# Designing a Minibinder for a Bacterial Aminopeptidase P Family Protein

Lysine and arginine carry positive charges at the ends of long, greasy stems, while tyrosine and histidine combine flat rings with polar atoms. A site built from these residues and proline asks a binder to cover nonpolar surface while accommodating charges and hydrogen-bonding groups. That is the problem facing a 68-residue minibinder on a mostly helical patch of a bacterial aminopeptidase P family protein.

Target sequence: MKAAEKRVQVLRNYMADKGLDLCVLSSPENMQYFSGFQAITYTRPILFVVTGTETHLIVPALEEDHASLGSTVVEHLHVYYEHPEKAIGNPSAFEILKSLGAKKANPSVGAEFSALSLKNAGMYESWGWKLQDISPQVTVWRAVKDELEKEYIREAGKLCQFAFGVSLDNGRAGITELEFEQFGTTALYNKISGNYPYVFSSPNCFTPSGVERTNMPHVFSGNRKFEKGDMVIHVRKPAINGYHGELERSFFIGKPNPKAEHAFLAMLEAQTAVMDAIRPGVTCSQMDKVGRDVLRRHGYADYAIHRIGHGQGLGRHEEPYLIYNSDLVLQEGMVFTVEPGIYIPGVGGFRHSDTLIITKDGYENTTEFKRELRDLILD

Starting binder: GYEKAFEDSALFDRFERTAKEKFGDGDGDDEAANQMIVAFLVKPDSPESQQFLAEIREADPELAALLS

Co-folded model of the target and the binder:
Amino acid sequence: MKAAEKRVQVLRNYMADKGLDLCVLSSPENMQYFSGFQAITYTRPILFVVTGTETHLIVPALEEDHASLGSTVVEHLHVYYEHPEKAIGNPSAFEILKSLGAKKANPSVGAEFSALSLKNAGMYESWGWKLQDISPQVTVWRAVKDELEKEYIREAGKLCQFAFGVSLDNGRAGITELEFEQFGTTALYNKISGNYPYVFSSPNCFTPSGVERTNMPHVFSGNRKFEKGDMVIHVRKPAINGYHGELERSFFIGKPNPKAEHAFLAMLEAQTAVMDAIRPGVTCSQMDKVGRDVLRRHGYADYAIHRIGHGQGLGRHEEPYLIYNSDLVLQEGMVFTVEPGIYIPGVGGFRHSDTLIITKDGYENTTEFKRELRDLILD
Amino acid sequence: GYEKAFEDSALFDRFERTAKEKFGDGDGDDEAANQMIVAFLVKPDSPESQQFLAEIREADPELAALLS
């Protein structure tokens, strides 16, 4: 709770510096970041509004109880209705929002241009509101984690390690990609369904298997059965109190053919080289280059088709991005994946991903797990 | 053909060594040879890959017999 109070104060200091009369947070990630409220918005507006002196949360009636049990930083809870017995004669979500800016004819309003629809931006401007984008600044603030955020990311990493290990213990030819995931996921739910002090979400996995499917980095798991000689990429990205961890491993069903083995070892060497170089003060582009140089030397430059890593937190993908053209300097408290991947037609796809927290002198690996070929060949 | 032969790790290693000896820099940076190897694995029937294979066969005739 004290973290949300500090974040609101940081936002207010920024508002004063930029001449903003209010900020409207509409994305679930930034709403949680500033208010602590883990909104599920679907189609109904949920809006967190910060003025120089007050905080306001606008919710539909079905979210009233959830919102009232939320963060202590919400001073004014506004409920709107969609059933006629209460909706008729009472303001809508956007009528409430408009009233919060009514102290001035033309207030300066911070909004999330990365999340705000053109429809809603047009509506706000029709009220005389002068919009300024706060998304870039919030991105900078979220990139550096405090101790509680790191605790949640570490816990997500522990769940990754546990579930992944259970799935691997049951991996064999003849089971489907979905069955493989289910072993770890079932064990995970059994583990956390007792006295567990965190909110778990995002049980999603991806488990592409075989030459063709591993060459599709983002493909949903299906009913393809593992075959002897397959390479497999298994991906886990759980969230703890909204904070994501990520563990990914390439592994094999039986001994890999030499082409697959060579590709795997090149990917592993690239990951190792990046991890050995990571410390405060290096840039994102330098770390991308370290990994790419290894892959290029092994002949895989044309098959390393994505950035080497990305930030983790309330977003599955956020700053910092380890990408060729980012001069962003890594600093203590930043959290990101290191995940070189290569996708070679006729050979297969290969990727490892680990989630790292930058420390004073290096990093902490929150997802340390089997990485070497000999430990990733299943019988 | 040669695809089945490359399921044998010893033959693949020999093919790789021959390529590096023929097309390597001699300073331990085998990038160019490795690029040719990977391009061959991806598109073996291309004119570039067939020329590469022909040069490997010429450089190591014993290997060439095994890849037929």

Every structure and binding verdict here comes from computation, and none from experiment. Each round mutates the incumbent, the best design so far, and is judged against it.

## The binder's third helix and its first

Q: In round 1, V38N alters binder Val38, which rests against target Gly299, Tyr300 and Tyr303 from the third helix. What does an amide do here?

A: It is predicted to impair binding severely, and the model cannot place the variant reliably. Asparagine is close to valine in size but polar, so it probably suits the tyrosine rings poorly and is costly to remove from water.

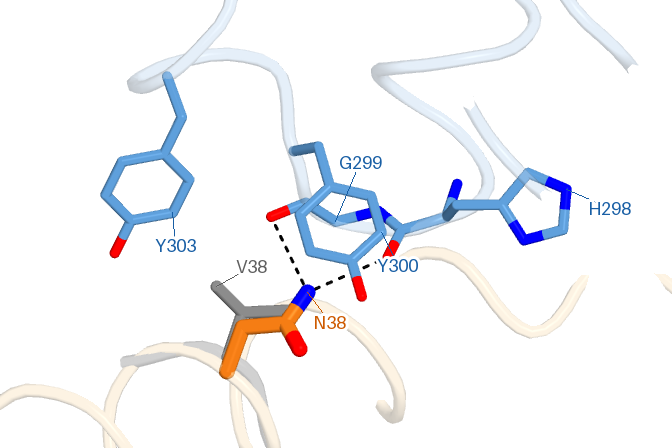
V38N near target His298, Gly299, Tyr300 and Tyr303, with the old side chain gray, the new one orange and target residues blue. In every panel, a dashed line is a polar contact in that particular model; a bond that most other predictions lack is treated as absent in the text.

Q: Binder Glu7, in the first helix, only grazes target Pro258. How does E7R fare in round 2?

A: The variant underperforms in silico, and its position on the target is uncertain. So light a contact does not explain the loss. One possibility is that a positive charge is unwelcome near target Lys255 and Lys259.

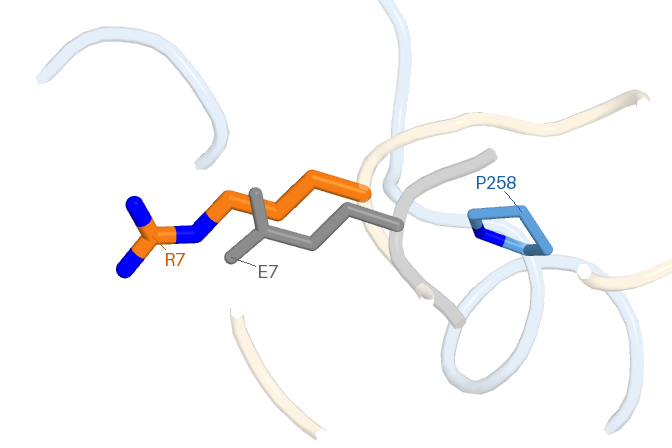
E7R beside target Pro258.

Q: Round 3 tries E31R/N34F in the third helix. Binder Glu31 lies along target Arg296 and Arg297, forming a salt bridge with Arg296. Binder Asn34 hydrogen-bonds to the Arg297 backbone and touches His298. What follows?

A: Predicted binding falls sharply, with no dependable bound structure. Arginine would bring like charges together, and phenylalanine's side chain cannot make the hydrogen bond. Either mutation could be responsible.

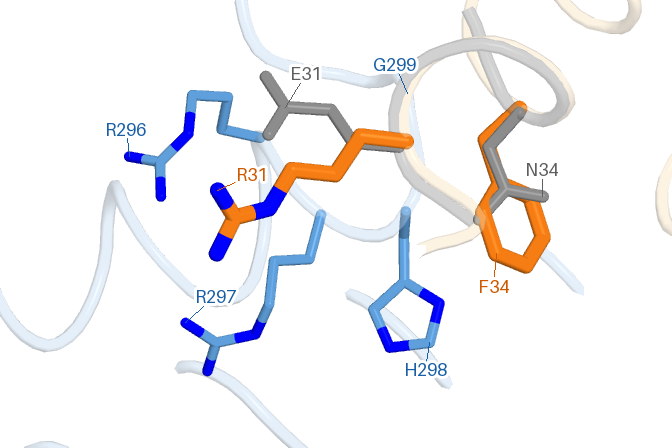
E31R/N34F laid onto the earlier design's pose, with target Arg296, Arg297, His298 and Gly299.

## The second helix and target His262

Q: What does E16F do in round 4, given that binder Glu16 just brushes target His262?

A: It roughly ties the incumbent in silico, so Glu16 stays. Phe16 settles against His262, but binder Phe12 loses its contact with that ring and the Glu31–Arg296 salt bridge disappears. The gain and losses may cancel.

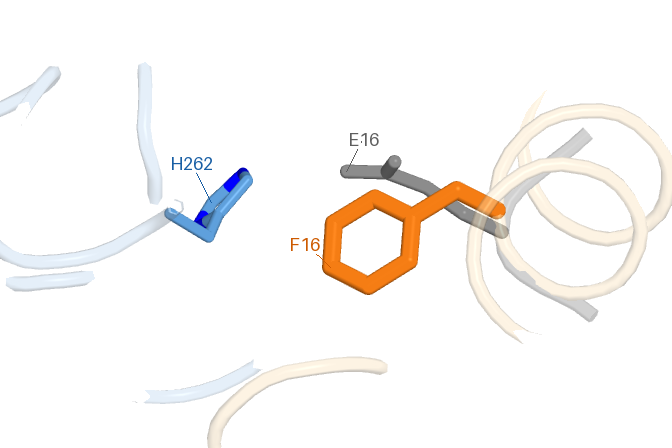
E16F beside target His262.

## Around the target's tyrosines

Q: Binder Val42, in the third helix, nestles against target Tyr303 and Pro345. In round 5, how does V42M compare?

A: It underperforms badly in silico, leaving the binding geometry unresolved. Methionine is also nonpolar, so the likely difficulty is shape: its longer chain may not fit where compact valine does.

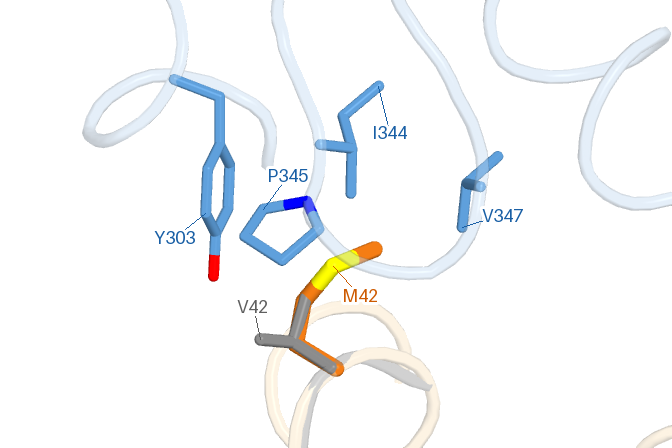
V42M laid onto the earlier design's pose, with target Tyr303, Ile344, Pro345 and Val347.

Q: Round 6 brings F6V/V38Y. Binder Phe6 skims target Pro258 from the first helix, while Val38 meets Gly299 and both tyrosines. What comes of shrinking one and enlarging the other?

A: The pair is predicted to impair binding greatly, and no trustworthy complex emerges. Tyrosine may crowd the space at position 38, though the loss of the Phe6 ring could also contribute.

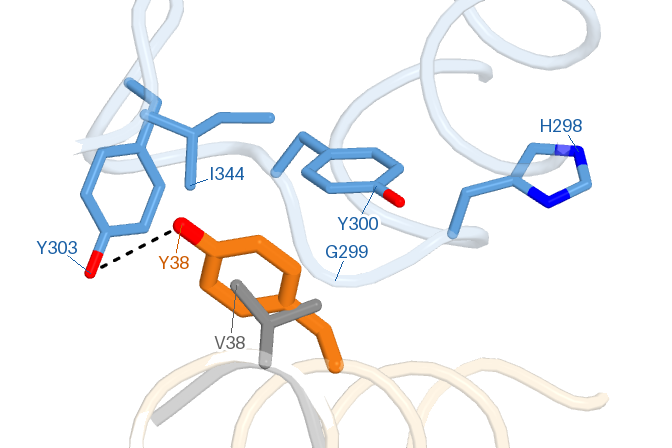
V38Y with target His298, Gly299, Tyr300, Tyr303 and Ile344.

Q: In round 7, V38A trims the binder valine facing target Gly299, Tyr300 and Tyr303 to a methyl group. What is the effect?

A: Computed binding is much poorer, and the binder has no convincing placement. Alanine probably leaves a gap. Taken with the asparagine and tyrosine variants, this suggests that position 38 needs both valine's size and its nonpolar character.

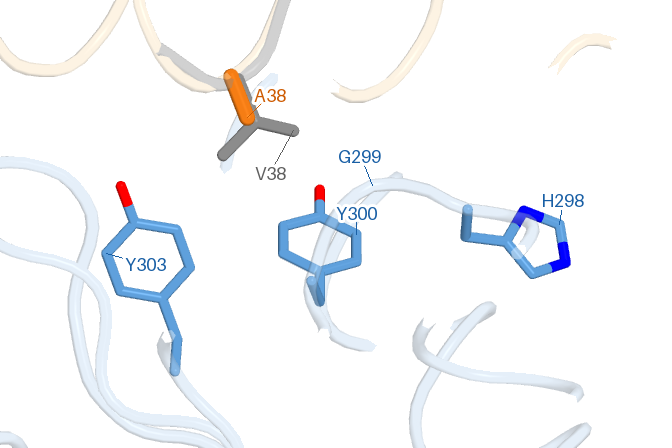
V38A laid onto the earlier design's pose, with target His298, Gly299, Tyr300 and Tyr303.

Q: Round 8 applies V42E to the binder valine beside target Tyr303 and Pro345. How does a charge fare there?

A: The variant underperforms by a wide margin in silico, with its bound arrangement in doubt. Like methionine, glutamate is longer than valine, and it also brings a carboxylate to a largely nonpolar spot. Both results point toward a compact hydrophobic residue in this pose.

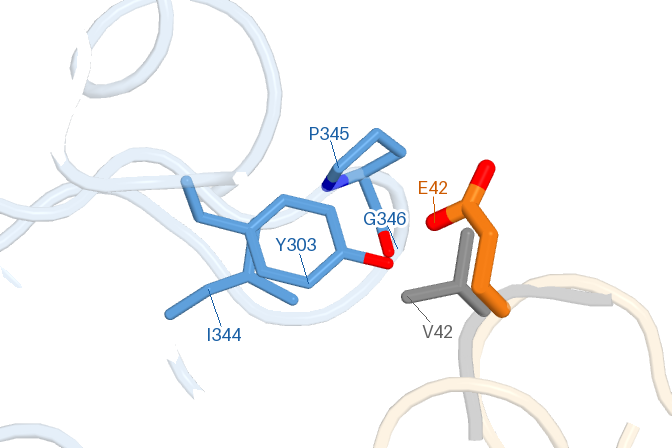
V42E laid onto the earlier design's pose, with target Tyr303, Ile344, Pro345 and Gly346.

Q: E31R/V38A, in round 9, changes both the binder glutamate paired with target Arg296 and the valine against Gly299 and the tyrosines. What results?

A: Binding is predicted to suffer heavily, and the model finds no credible fit. V38A alone already causes a large loss, so this round cannot reveal what E31R costs.

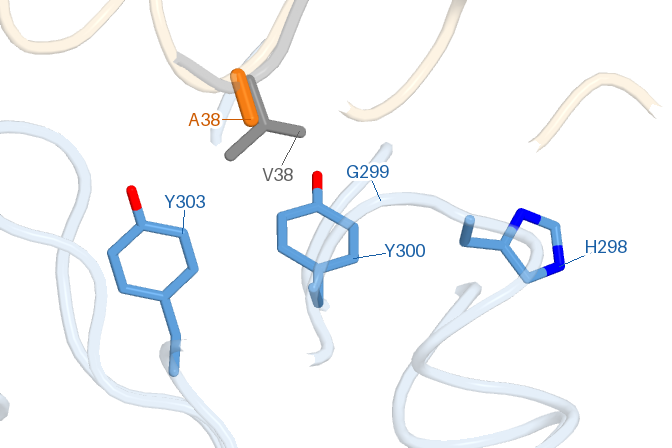
V38A laid onto the earlier design's pose, near target His298, Gly299, Tyr300 and Tyr303.

## Target Lys259 and the edges of the interface

Q: Binder Leu41, in the third helix, leans on target Lys259. What does L41M do in round 10?

A: It strongly outperforms the incumbent in silico and is carried forward. Met41 keeps the Lys259 contact, adds a backbone hydrogen bond to it and reaches target Val347. Binder Phe6 now also lies against Lys259, while Val42 leaves Tyr303 and Pro345. Methionine's flexible, unbranched chain probably lets the binder settle more snugly around the lysine.

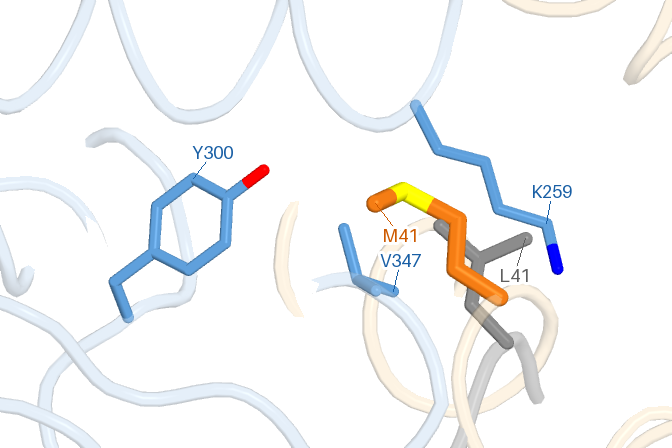
L41M with target Lys259, Tyr300 and Val347.

Q: Round 11 introduces Q35K/L66E. Binder Gln35, in the third helix, lightly touches target Gly299, and Leu66, in the fifth, has no lasting target contact. What happens?

A: The pair is predicted to improve binding and joins Met41 in the incumbent. Lys35 is as marginal a contact as glutamine, and Glu66 stays clear of the target. The contacts explain nothing here, and neither mutation can be credited alone.

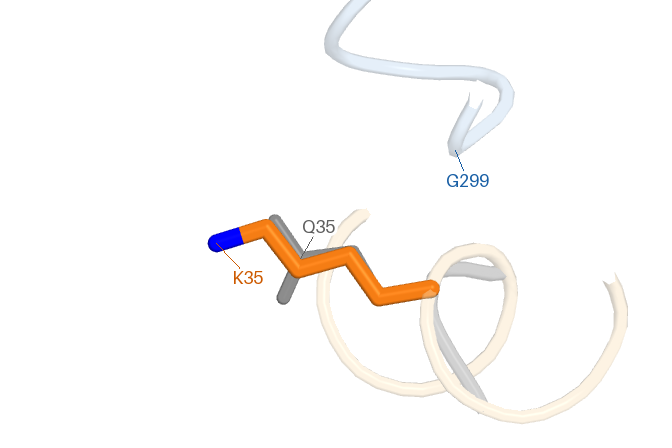
Q35K beside target Gly299.

Q: Binder Ala5, in the first helix, grazes target Pro258, while Ala10, in the second, makes no consistent target contact. How does A5I/A10E do in round 12?

A: It outperforms the incumbent in silico, and both mutations are kept. Ile5 still only skims Pro258, and Glu10 finds no regular partner on the target. Added negative charge might suit this basic site, but the contacts show no cause and the two mutations are not tested separately.

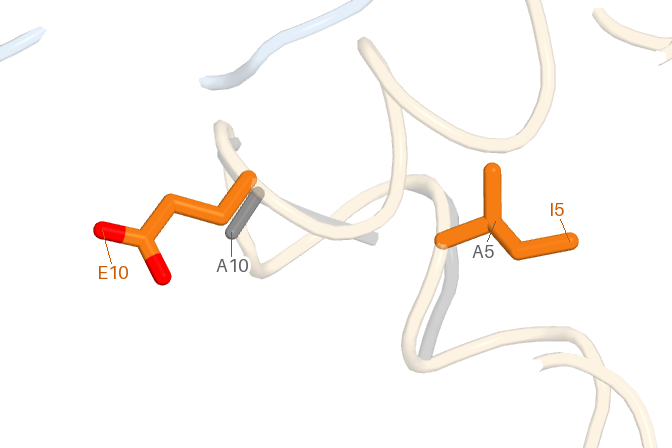
A5I/A10E, with no target residue close enough to be drawn.

Q: Round 13 tests F6Y/E7A. Binder Phe6 now rests on target Lys259, and Glu7 brushes Pro258. What do an added hydroxyl and a removed carboxylate do?

A: Together they are predicted to impair binding markedly. Tyr6 still meets Lys259, but Ala7 loses touch with the target, and the backbone hydrogen bond from binder Met41 to Lys259 is gone. The hydroxyl may disturb the fit around the lysine. Alternatively, the negative charge at position 7 may matter, which would agree with E7R.

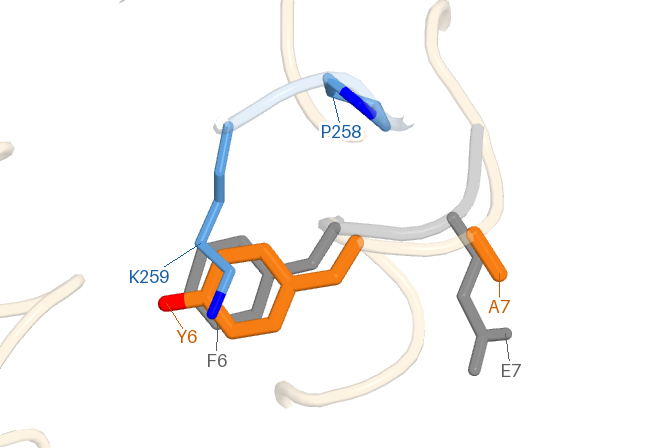
F6Y/E7A with target Pro258 and Lys259.

Q: In round 14, T18S takes a methyl group from binder Thr18, a second-helix residue without a persistent target contact. What is the result?

A: Predicted binding is essentially unchanged, and the incumbent stands. Ser18 is likewise outside the interface, which probably explains the tolerance.

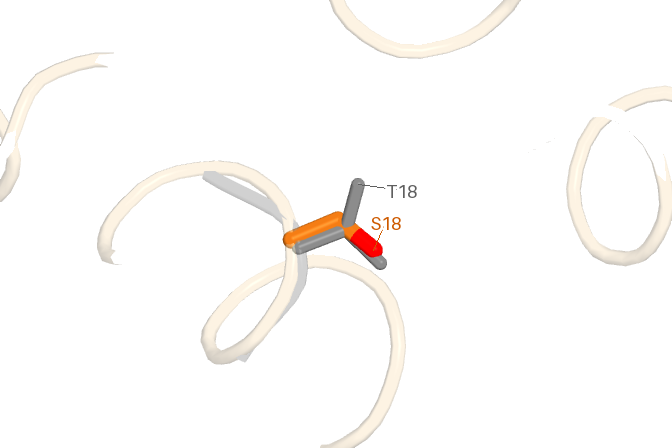
T18S, with no target residue near enough to be shown.

Q: Binder Asp29, in a loop, just reaches target Arg297, while Met36, in the third helix, has no stable target contact. How does D29N/M36L compare in round 15?

A: It performs on a par with the incumbent in silico and is not adopted. Neither new residue keeps contact with the target, suggesting that the faint Asp29 contact contributes little.

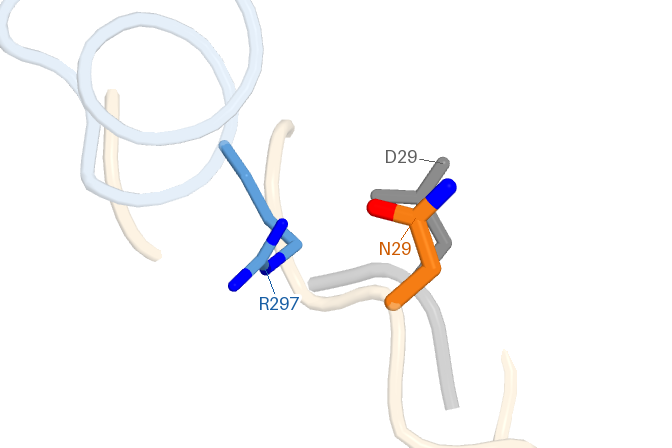
D29N near target Arg297.

## What the target wants

The best design is the round 12 incumbent, carrying A5I/A10E/Q35K/L41M/L66E. It far outperforms the starting binder in silico, and its interface is predicted with confidence.

Final binder: GYEKIFEDSELFDRFERTAKEKFGDGDGDDEAANKMIVAFMVKPDSPESQQFLAEIREADPELAAELS

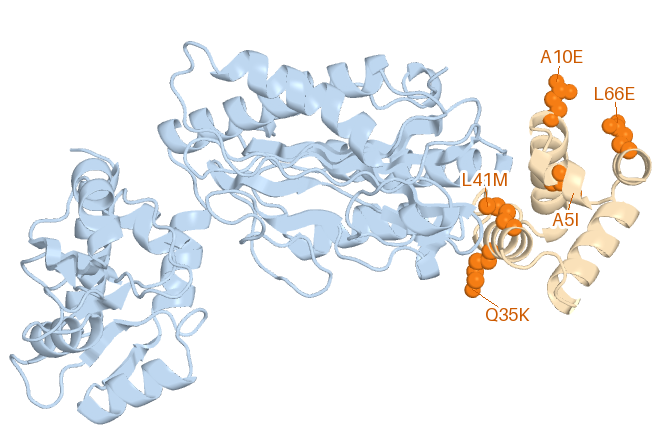
The final complex, with the target pale blue, the binder pale orange and side chains that differ from the start as orange spheres.

The predictions favor an interface carried by the binder's third helix. Position 38 suits valine, compact and nonpolar, against target Gly299, Tyr300 and Tyr303. Position 41 suits flexible methionine, which reaches Lys259 and Val347. At the polar end, binder Glu31 lies along target Arg296 and Arg297, though without the starting salt bridge, and Asn34 hydrogen-bonds to the Arg297 backbone beside His298. Neither is mutated alone, so their individual importance is uncertain.

The first two helices supply aromatic rings, with binder Phe6 against target Lys259 and Phe12 against Pro258 and His262. Binder Glu16 hydrogen-bonds to His262 in the final model, although phenylalanine does about as well there in the starting design.

The predictions argue against polar, smaller or bulky replacements for binder Val38, arginine at position 7, and the pairs E31R/N34F and F6Y/E7A. They also disfavor methionine or glutamate at position 42, though both are tested before Val42 loses its target contacts. Conservative changes at positions 18, 29 and 36 make little computed difference.